Client: My target is acyl carrier protein from Bacteroidota: MNEEKLIEIVIEILKNAKKQIPANISMNMDLRNDLGLDSFNLAEMTVRIEDITGIDVFEAGVISTLQDAINRLK

My starting nanobody is: QVQLVESGGGSVQAGGSLRLSCAASGNTISSYAVGWFRQAPGKEREGVAALRPSDGRTYYADSVKGRFTVSLDNAKNTVYLQMNSLKPEDTALYYCAAMGAFLPSAALNPIFYDYWGQGTQVTVSA

Computed backbone of the complex, before any changes:
């Protein structure tokens, strides 16, 4: 999984939740405060990432940004 | 929507005990997973303990295991944090928080918590 696919997953989650989608998503954006993901959105993101990679990005510790999530996938 | 109010903070000598309360209103607290978090000056907020009311499962940070206990009183719509054998490094502003969608790996991760109290100060003197 790369940055482009992770951003695509986040956009799909935001669309399905009928939430605002930032015009320029950057990897430094905070998952909750910048992207607006709530607990239900984050749980879906976790499941989608795990289905593709076999990795639960929250298992090893706290993450806050898209960059934190991608670092767990390398 | 749930509103959360913490109480029970204060000053205590090392080795002492305090019990924090997290009273909920606006919804039943047992509909959520509930976590306790703390933040010391200059540090990031960290998870301390969490409770999933549906099965009674509890989660604790390694730094507090054996010393802190989280519990639920459904009749009072309140979650408690019993803090024993307190150390100066436990000094912090303590928050309770509620998570609507429970994910076990996120039990102590503040980013998953949707609703937050205002916090109660705990100060432990050497």
């Amino acid at each position: 999984m790369n940055e482009e696919k992770l951003i695509e997953i986040v956009i799909e989650i935001l669309k399905n939740a009928k939430k605002q989608i930032p015009a320029n998503i950057s990897m430094n954006m905070d998952l909750r405060n910048d992207l607006g993901l709530d607990s239900f959105n984050l749980a879906e993101m976790t499941v989608r990432i795990e289905d593709i990679t076999g990795i639960d990005v929250f298992e090893a510790g706290v993450i806050s940004t898209l960059q934190d999530a991608i670092n767990r996938l390398k | 929507q749930v509103q959360l109010v913490e109480s029970g903070g204060g000053s205590v000598q090392a080795g002492g005990s305090l019990r924090l309360s997290c009273a909920a209103s606006g919804n039943t607290i047992s509909s959520y997973a509930v976590g306790w978090f703390r933040q010391a000056p200059g540090k990031e907020r960290e998870g301390v303990a969490a409770l999933r009311p549906s099965d009674g499962r509890t989660y604790y940070a390694d730094s507090v295991k054996g010393r802190f206990t989280v519990s639920l009183d459904n009749a009072k719509n309140t979650v408690y944090l019993q803090m024993n054998s307190l150390k100066p490094e436990d000094t912090a502003l303590y928050y309770c928080a509620a998570m609507g969608a429970f994910l076990p790996s996120a039990a102590l991760n503040p980013i998953f918590y949707d609703y937050w109290g205002q916090g109660t100060q705990v100060t432990v003197s050497a």

Where do they meet?

Consultant: All structures and binding outcomes here are computed predictions rather than measurements. With each chain numbered sequentially, the binder's CDR3 loop, where positions 99 to 114 lie, covers the target's helical residues S39, F40, L42 and T46 and loop residues including R32, D56, F58 and V62. The site mixes nonpolar surface with charged and polar groups.

Client: What about P to I at position 110 with Y to D at position 113? The originals only graze the target's V62 and R32, respectively.

Consultant: Predicted affinity is far lower, with no reliable binding pose. Such light contacts explain little, though either residue may support the loop's shape.

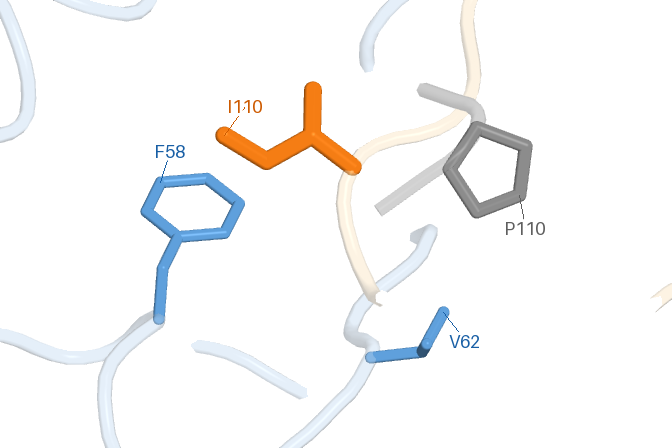
P to I at position 110 near target F58 and V62, overlaid on the earlier pose, with the old side chain gray, the new orange and the target blue. Each close-up shows one of several predicted models, with close polar atoms joined by dashes; the text follows the consensus of the predictions, so the two can differ.

Client: Binder I111 lies against target L31, R32 and S64, while D114 forms a salt bridge with R32 and hydrogen bonds with S39. How about I to T at position 111 with D to S at position 114?

Consultant: That is expected to hurt badly, and no clear complex emerges. Losing the salt bridge is a plausible cause, but the mutations' effects cannot be separated.

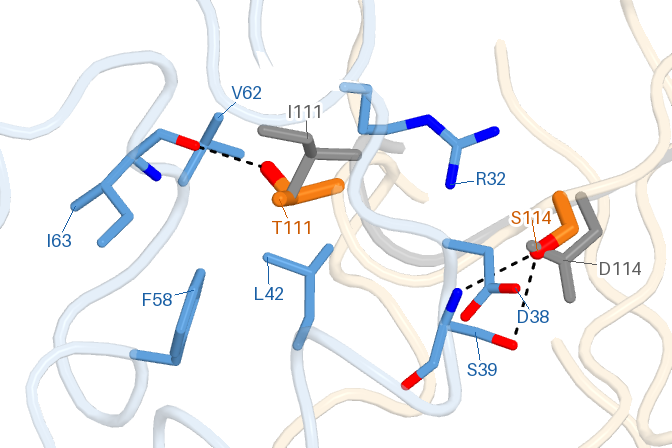
I to T at position 111 and D to S at position 114, near target R32, S39 and I63.

Client: And just I to E at position 111, against target L31, R32 and S64?

Consultant: It is computed to be strongly unfavorable, leaving the pose uncertain. Glutamate puts a charge where a hydrophobic side chain sits, which this loop may accommodate poorly.

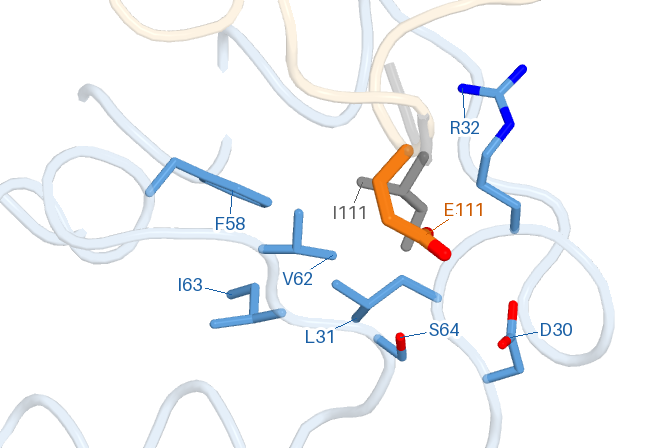
I to E at position 111, near target D30, L31, R32 and S64.

Client: Consider I to F at position 111 with D to W at position 114. Both originals contact target R32.

Consultant: The pair is expected to reduce affinity sharply, with no dependable placement. The rings may crowd the site, and tryptophan cannot replace aspartate's charge.

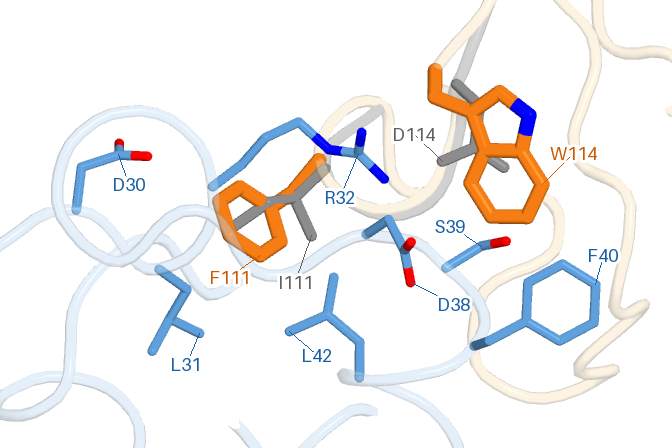
I to F at position 111 and D to W at position 114, overlaid on the earlier pose near target R32 and S39.

Client: What of I to E at position 111 with F to M at position 112? I111 meets target L31, R32 and S64, and F112 rests on L42 and F58.

Consultant: Predicted affinity is higher, making this the best design so far. E111 hydrogen-bonds with target R32 and touches S64, though it sits near the like-charged D30. M112 lies against target S39, L42 and A43, with a backbone hydrogen bond to R32. Binder L103, S105 and A106 gain contact with target F58. Since E111 alone fares poorly, methionine makes the difference here, perhaps because its flexibility lets the loop settle.

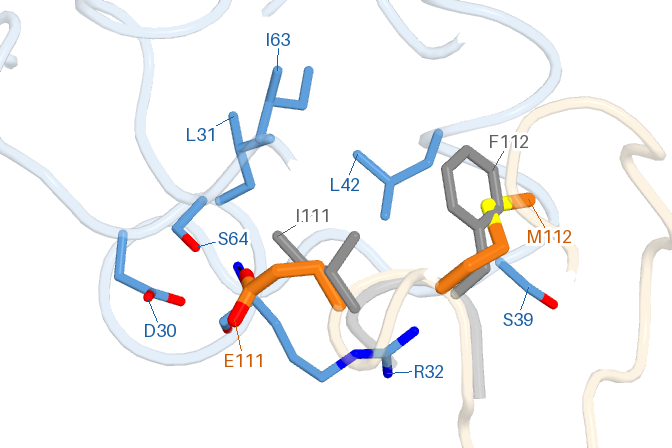
I to E at position 111 and F to M at position 112, near target D30, R32, S39 and L42.

Client: Carrying both forward, suppose I add A to Y at position 106 and M to T at position 112. A106 touches target F58, and M112 touches S39, L42 and A43.

Consultant: This variant is computed to be highly unfavorable and lacks a convincing pose. Tyrosine may be too large, or threonine too short to fill methionine's place.

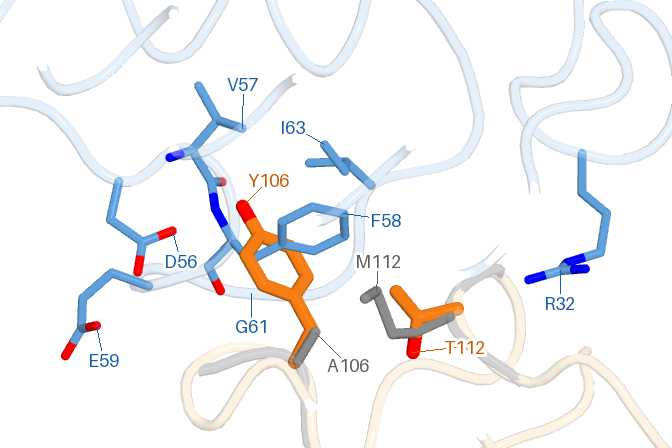
A to Y at position 106 and M to T at position 112, overlaid on the earlier pose near target R32 and F58.

Client: How does E to Y at position 111 fare? The glutamate contacts target R32 and S64, close to D30.

Consultant: It is expected to reduce affinity. Tyrosine hydrogen-bonds to target D30 and spreads over L31, R32, L42 and S64, while M112 gains contact with target F58. However, binder S105, A106 and N109 all lose F58, so the local gain may cost the loop its wider fit.

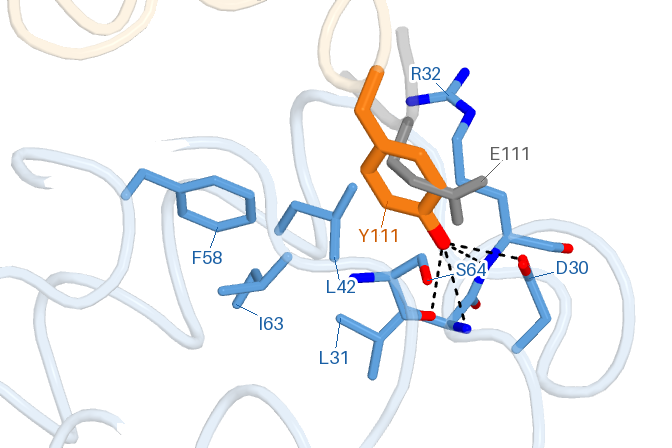
E to Y at position 111, near target D30, L31, R32 and F58.

Client: Binder L103 sits against target T46 and F58. What does L to Y at position 103 do?

Consultant: Predicted affinity is much lower, and the binding geometry is unresolved. A rigid ring may not fit the space leucine occupies.

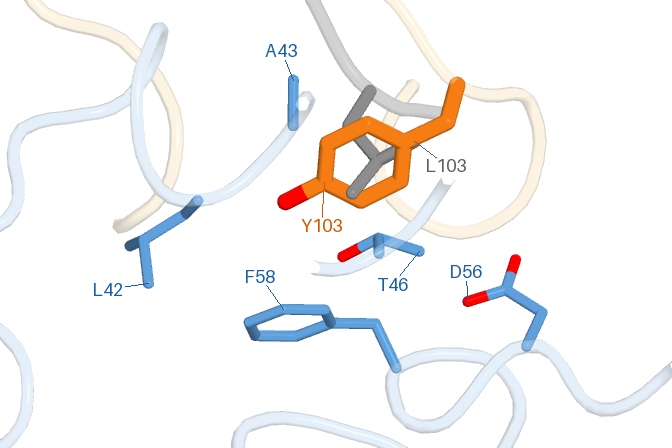
L to Y at position 103, near target T46 and F58.

Client: Take E to N at position 111 with D to L at position 114. E111 contacts target R32 and S64, and D114 bonds to R32 and S39.

Consultant: Together they are expected to hurt greatly, with no trustworthy pose. Leucine's side chain offers neither charge nor hydrogen bonds, a likely cost, although asparagine may contribute.

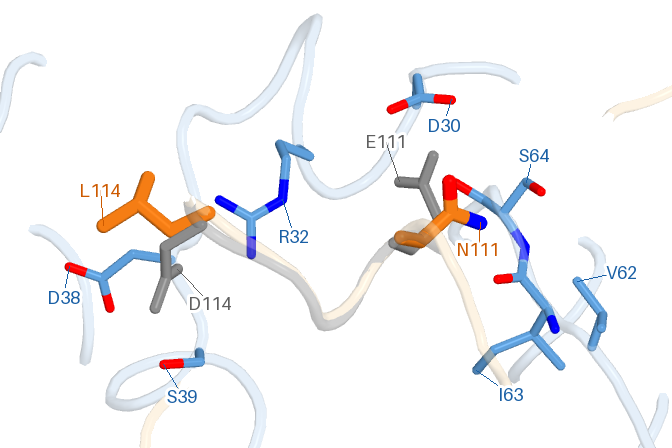
E to N at position 111 and D to L at position 114, overlaid on the earlier pose near target R32, S39 and S64.

Client: And M to R at position 99 with L to F at position 103? M99 brushes target S39, while L103 meets T46 and F58.

Consultant: That is computed to be very unfavorable, and the binder has no clear placement. Another ring at 103 may cause crowding, but the added charge could also matter.

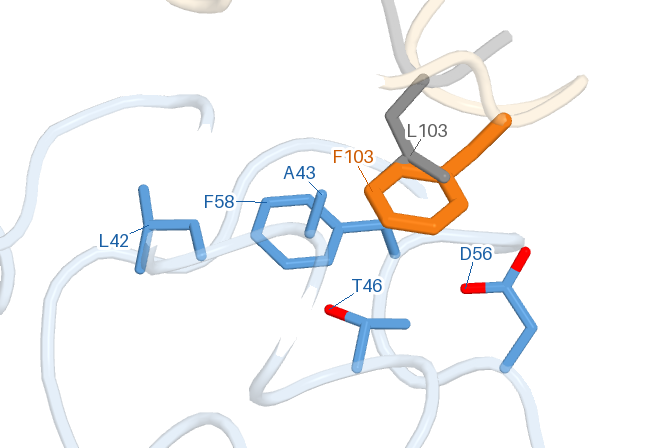
L to F at position 103, near target T46 and F58.

Client: Binder A101 touches target S39 and F40, and S105 hydrogen-bonds to D56 beside F58 and E59. What about A to L at position 101 with S to R at position 105?

Consultant: Predicted affinity is far lower, without a reliable complex. Both mutations enlarge small residues, possibly holding the loop off the surface.

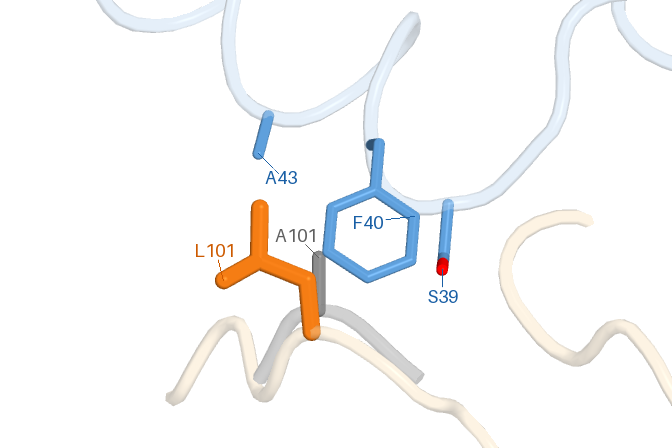
A to L at position 101, overlaid on the earlier pose near target S39, F40 and A43.

Client: What happens with N to E at position 109? The asparagine lies on target F58 and V62 and hydrogen-bonds to the backbone of I63.

Consultant: It is expected to reduce affinity greatly, leaving no dependable pose. Glutamate loses the amide's hydrogen-bond donor and brings negative charge to an acidic target, and either could be responsible.

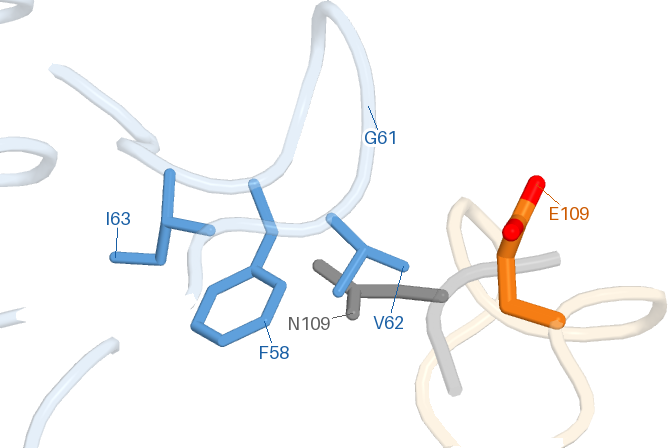
N to E at position 109, near target F58, V62 and I63.

Client: How about N to W at position 109 with M to L at position 112? N109 contacts target F58, V62 and I63, and M112 lies against S39, L42 and A43.

Consultant: The combination is expected to hurt severely, and its pose is uncertain. Tryptophan's bulk or leucine's branching may disturb the fit.

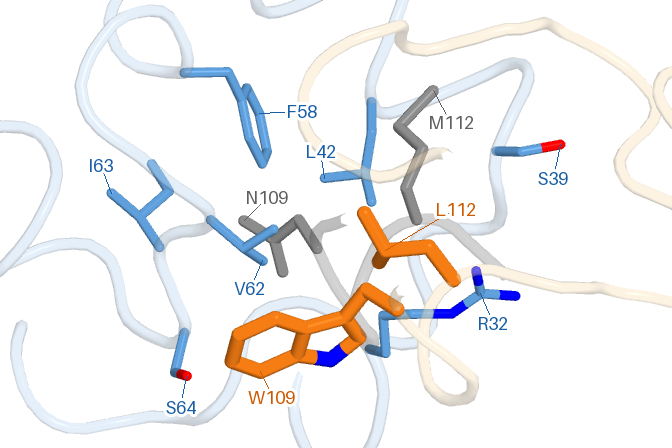
N to W at position 109 and M to L at position 112, near target L42, F58 and V62.

Client: And Y to D at position 113 alone, where tyrosine just skims target R32?

Consultant: Predicted affinity is much lower, with no convincing placement. That faint contact does not explain it, so the ring may instead support the binder's own loop.

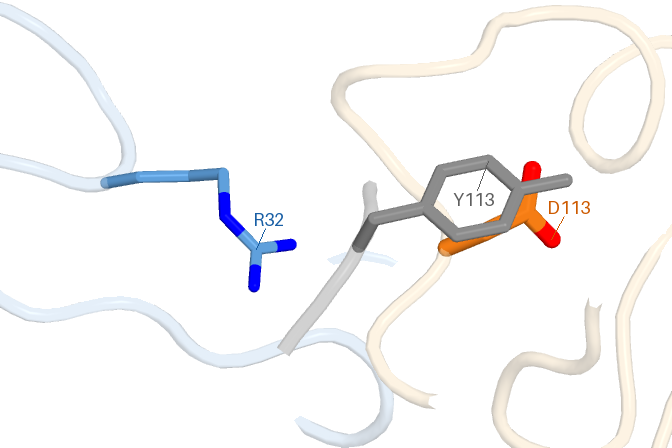
Y to D at position 113, near target R32.

Client: What does N to T at position 109 do, given asparagine's contacts with target F58, V62 and I63?

Consultant: It is computed to be strongly unfavorable, and the complex is unresolved. Threonine is neutral, so charge cannot explain every loss here. Asparagine's particular shape and amide group probably matter.

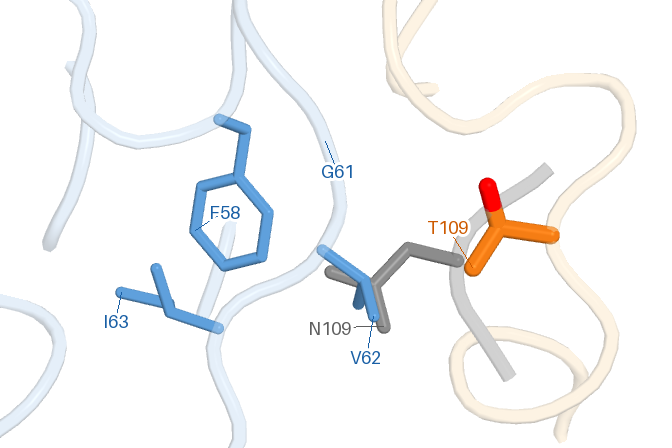
N to T at position 109, near target F58, V62 and I63.

Client: Consider E to T at position 111, replacing the glutamate that contacts target R32 and S64 near D30.

Consultant: This is expected to enhance affinity greatly, and it becomes the best design so far. T111 keeps the backbone hydrogen bond to target R32, rests against L31 and hydrogen-bonds to the backbone of I63. M112 also reaches target F58. Relieving repulsion from D30 probably helps, but tyrosine removes the charge too, so threonine's compact, polar shape seems important.

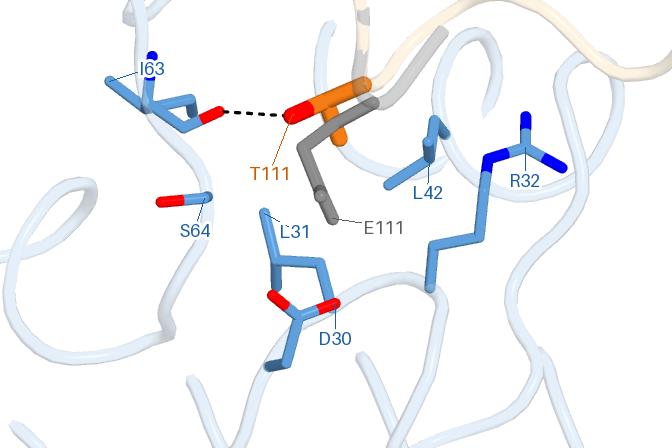
E to T at position 111, near target D30, L31, R32 and I63.

Client: Keeping T111 and M112, what about A to Y at position 101? Alanine touches target S39 and F40, and its backbone hydrogen-bonds to S39.

Consultant: Predicted affinity is lower. Tyrosine keeps those contacts and adds target A43, so the contacts alone do not explain the loss. Its bulk may strain the loop.

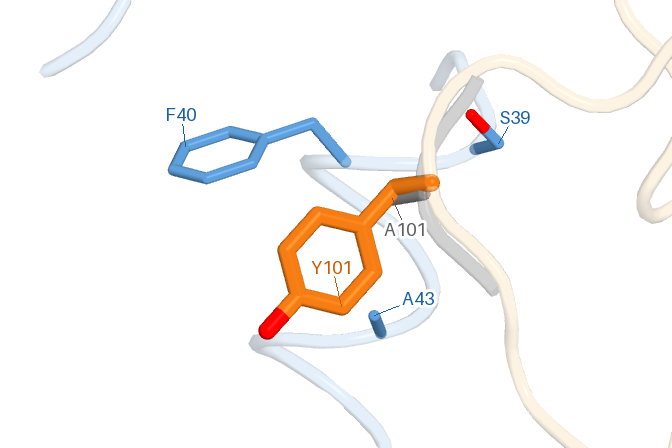
A to Y at position 101, near target S39, F40 and A43.

Client: And A to G at position 101 with D to Y at position 114? A101 meets target S39 and F40, while D114 bonds to R32 and S39.

Consultant: That variant is expected to hurt badly and has no reliable pose. Tyrosine forfeits the salt bridge and glycine may loosen the loop, so either could contribute.

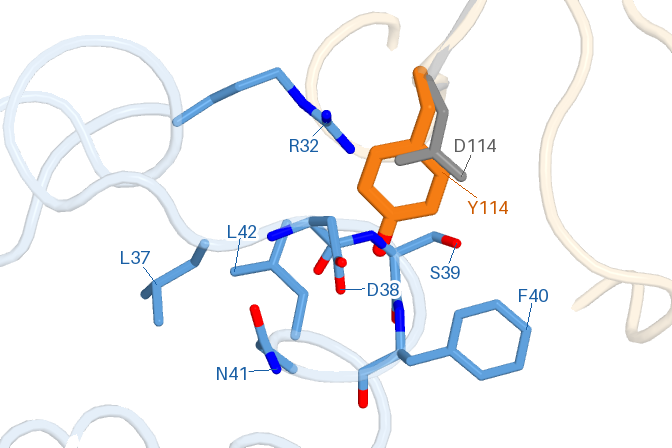
D to Y at position 114, overlaid on the earlier pose near target R32, D38 and S39.

Client: What of S to N at position 105 with N to I at position 109? S105 hydrogen-bonds to target D56, N109 touches V62, and both contact F58.

Consultant: The pair is computed to be highly unfavorable, with no clear binding geometry. Either change could upset the fit around target F58.

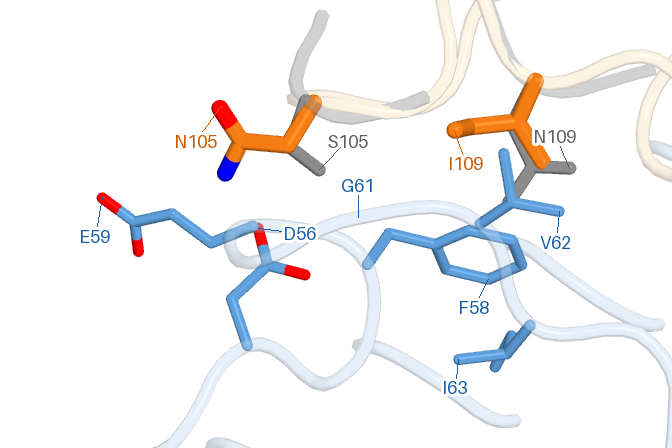
S to N at position 105 and N to I at position 109, overlaid on the earlier pose near target D56, F58 and V62.

Client: Which design comes out best overall?

Consultant: The one with I to T at position 111 and F to M at position 112. Its predicted affinity is far higher than the starting design's, and confidence in its modelled interface is moderate. Its sequence is: QVQLVESGGGSVQAGGSLRLSCAASGNTISSYAVGWFRQAPGKEREGVAALRPSDGRTYYADSVKGRFTVSLDNAKNTVYLQMNSLKPEDTALYYCAAMGAFLPSAALNPTMYDYWGQGTQVTVSA

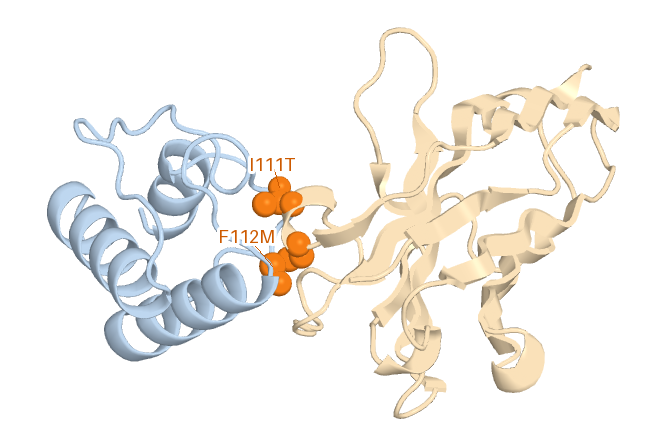
The whole final complex, with the target pale blue, the binder pale orange and side chains that differ from the start as orange spheres.

Client: So what does this target want from a binder?

Consultant: The predictions favor a small, neutral hydrogen-bonding residue at binder position 111, beside target L31 and I63, and a flexible hydrophobic one at 112, over target L42 and F58. These neighbors are best judged together, since E111 fares so differently beside phenylalanine and methionine.

They also favor keeping a small A101 against target S39 and F40, an aliphatic L103 against T46 and F58, the N109 amide beside V62, and Y113 despite its light contact. Binder D114 appears to anchor target R32 and S39, while small S105 and A106 fit around F58, though these three change only alongside other mutations. The predictions argue against tyrosine at 101, 103 or 111, and against negative charge at 109, 111 or 113.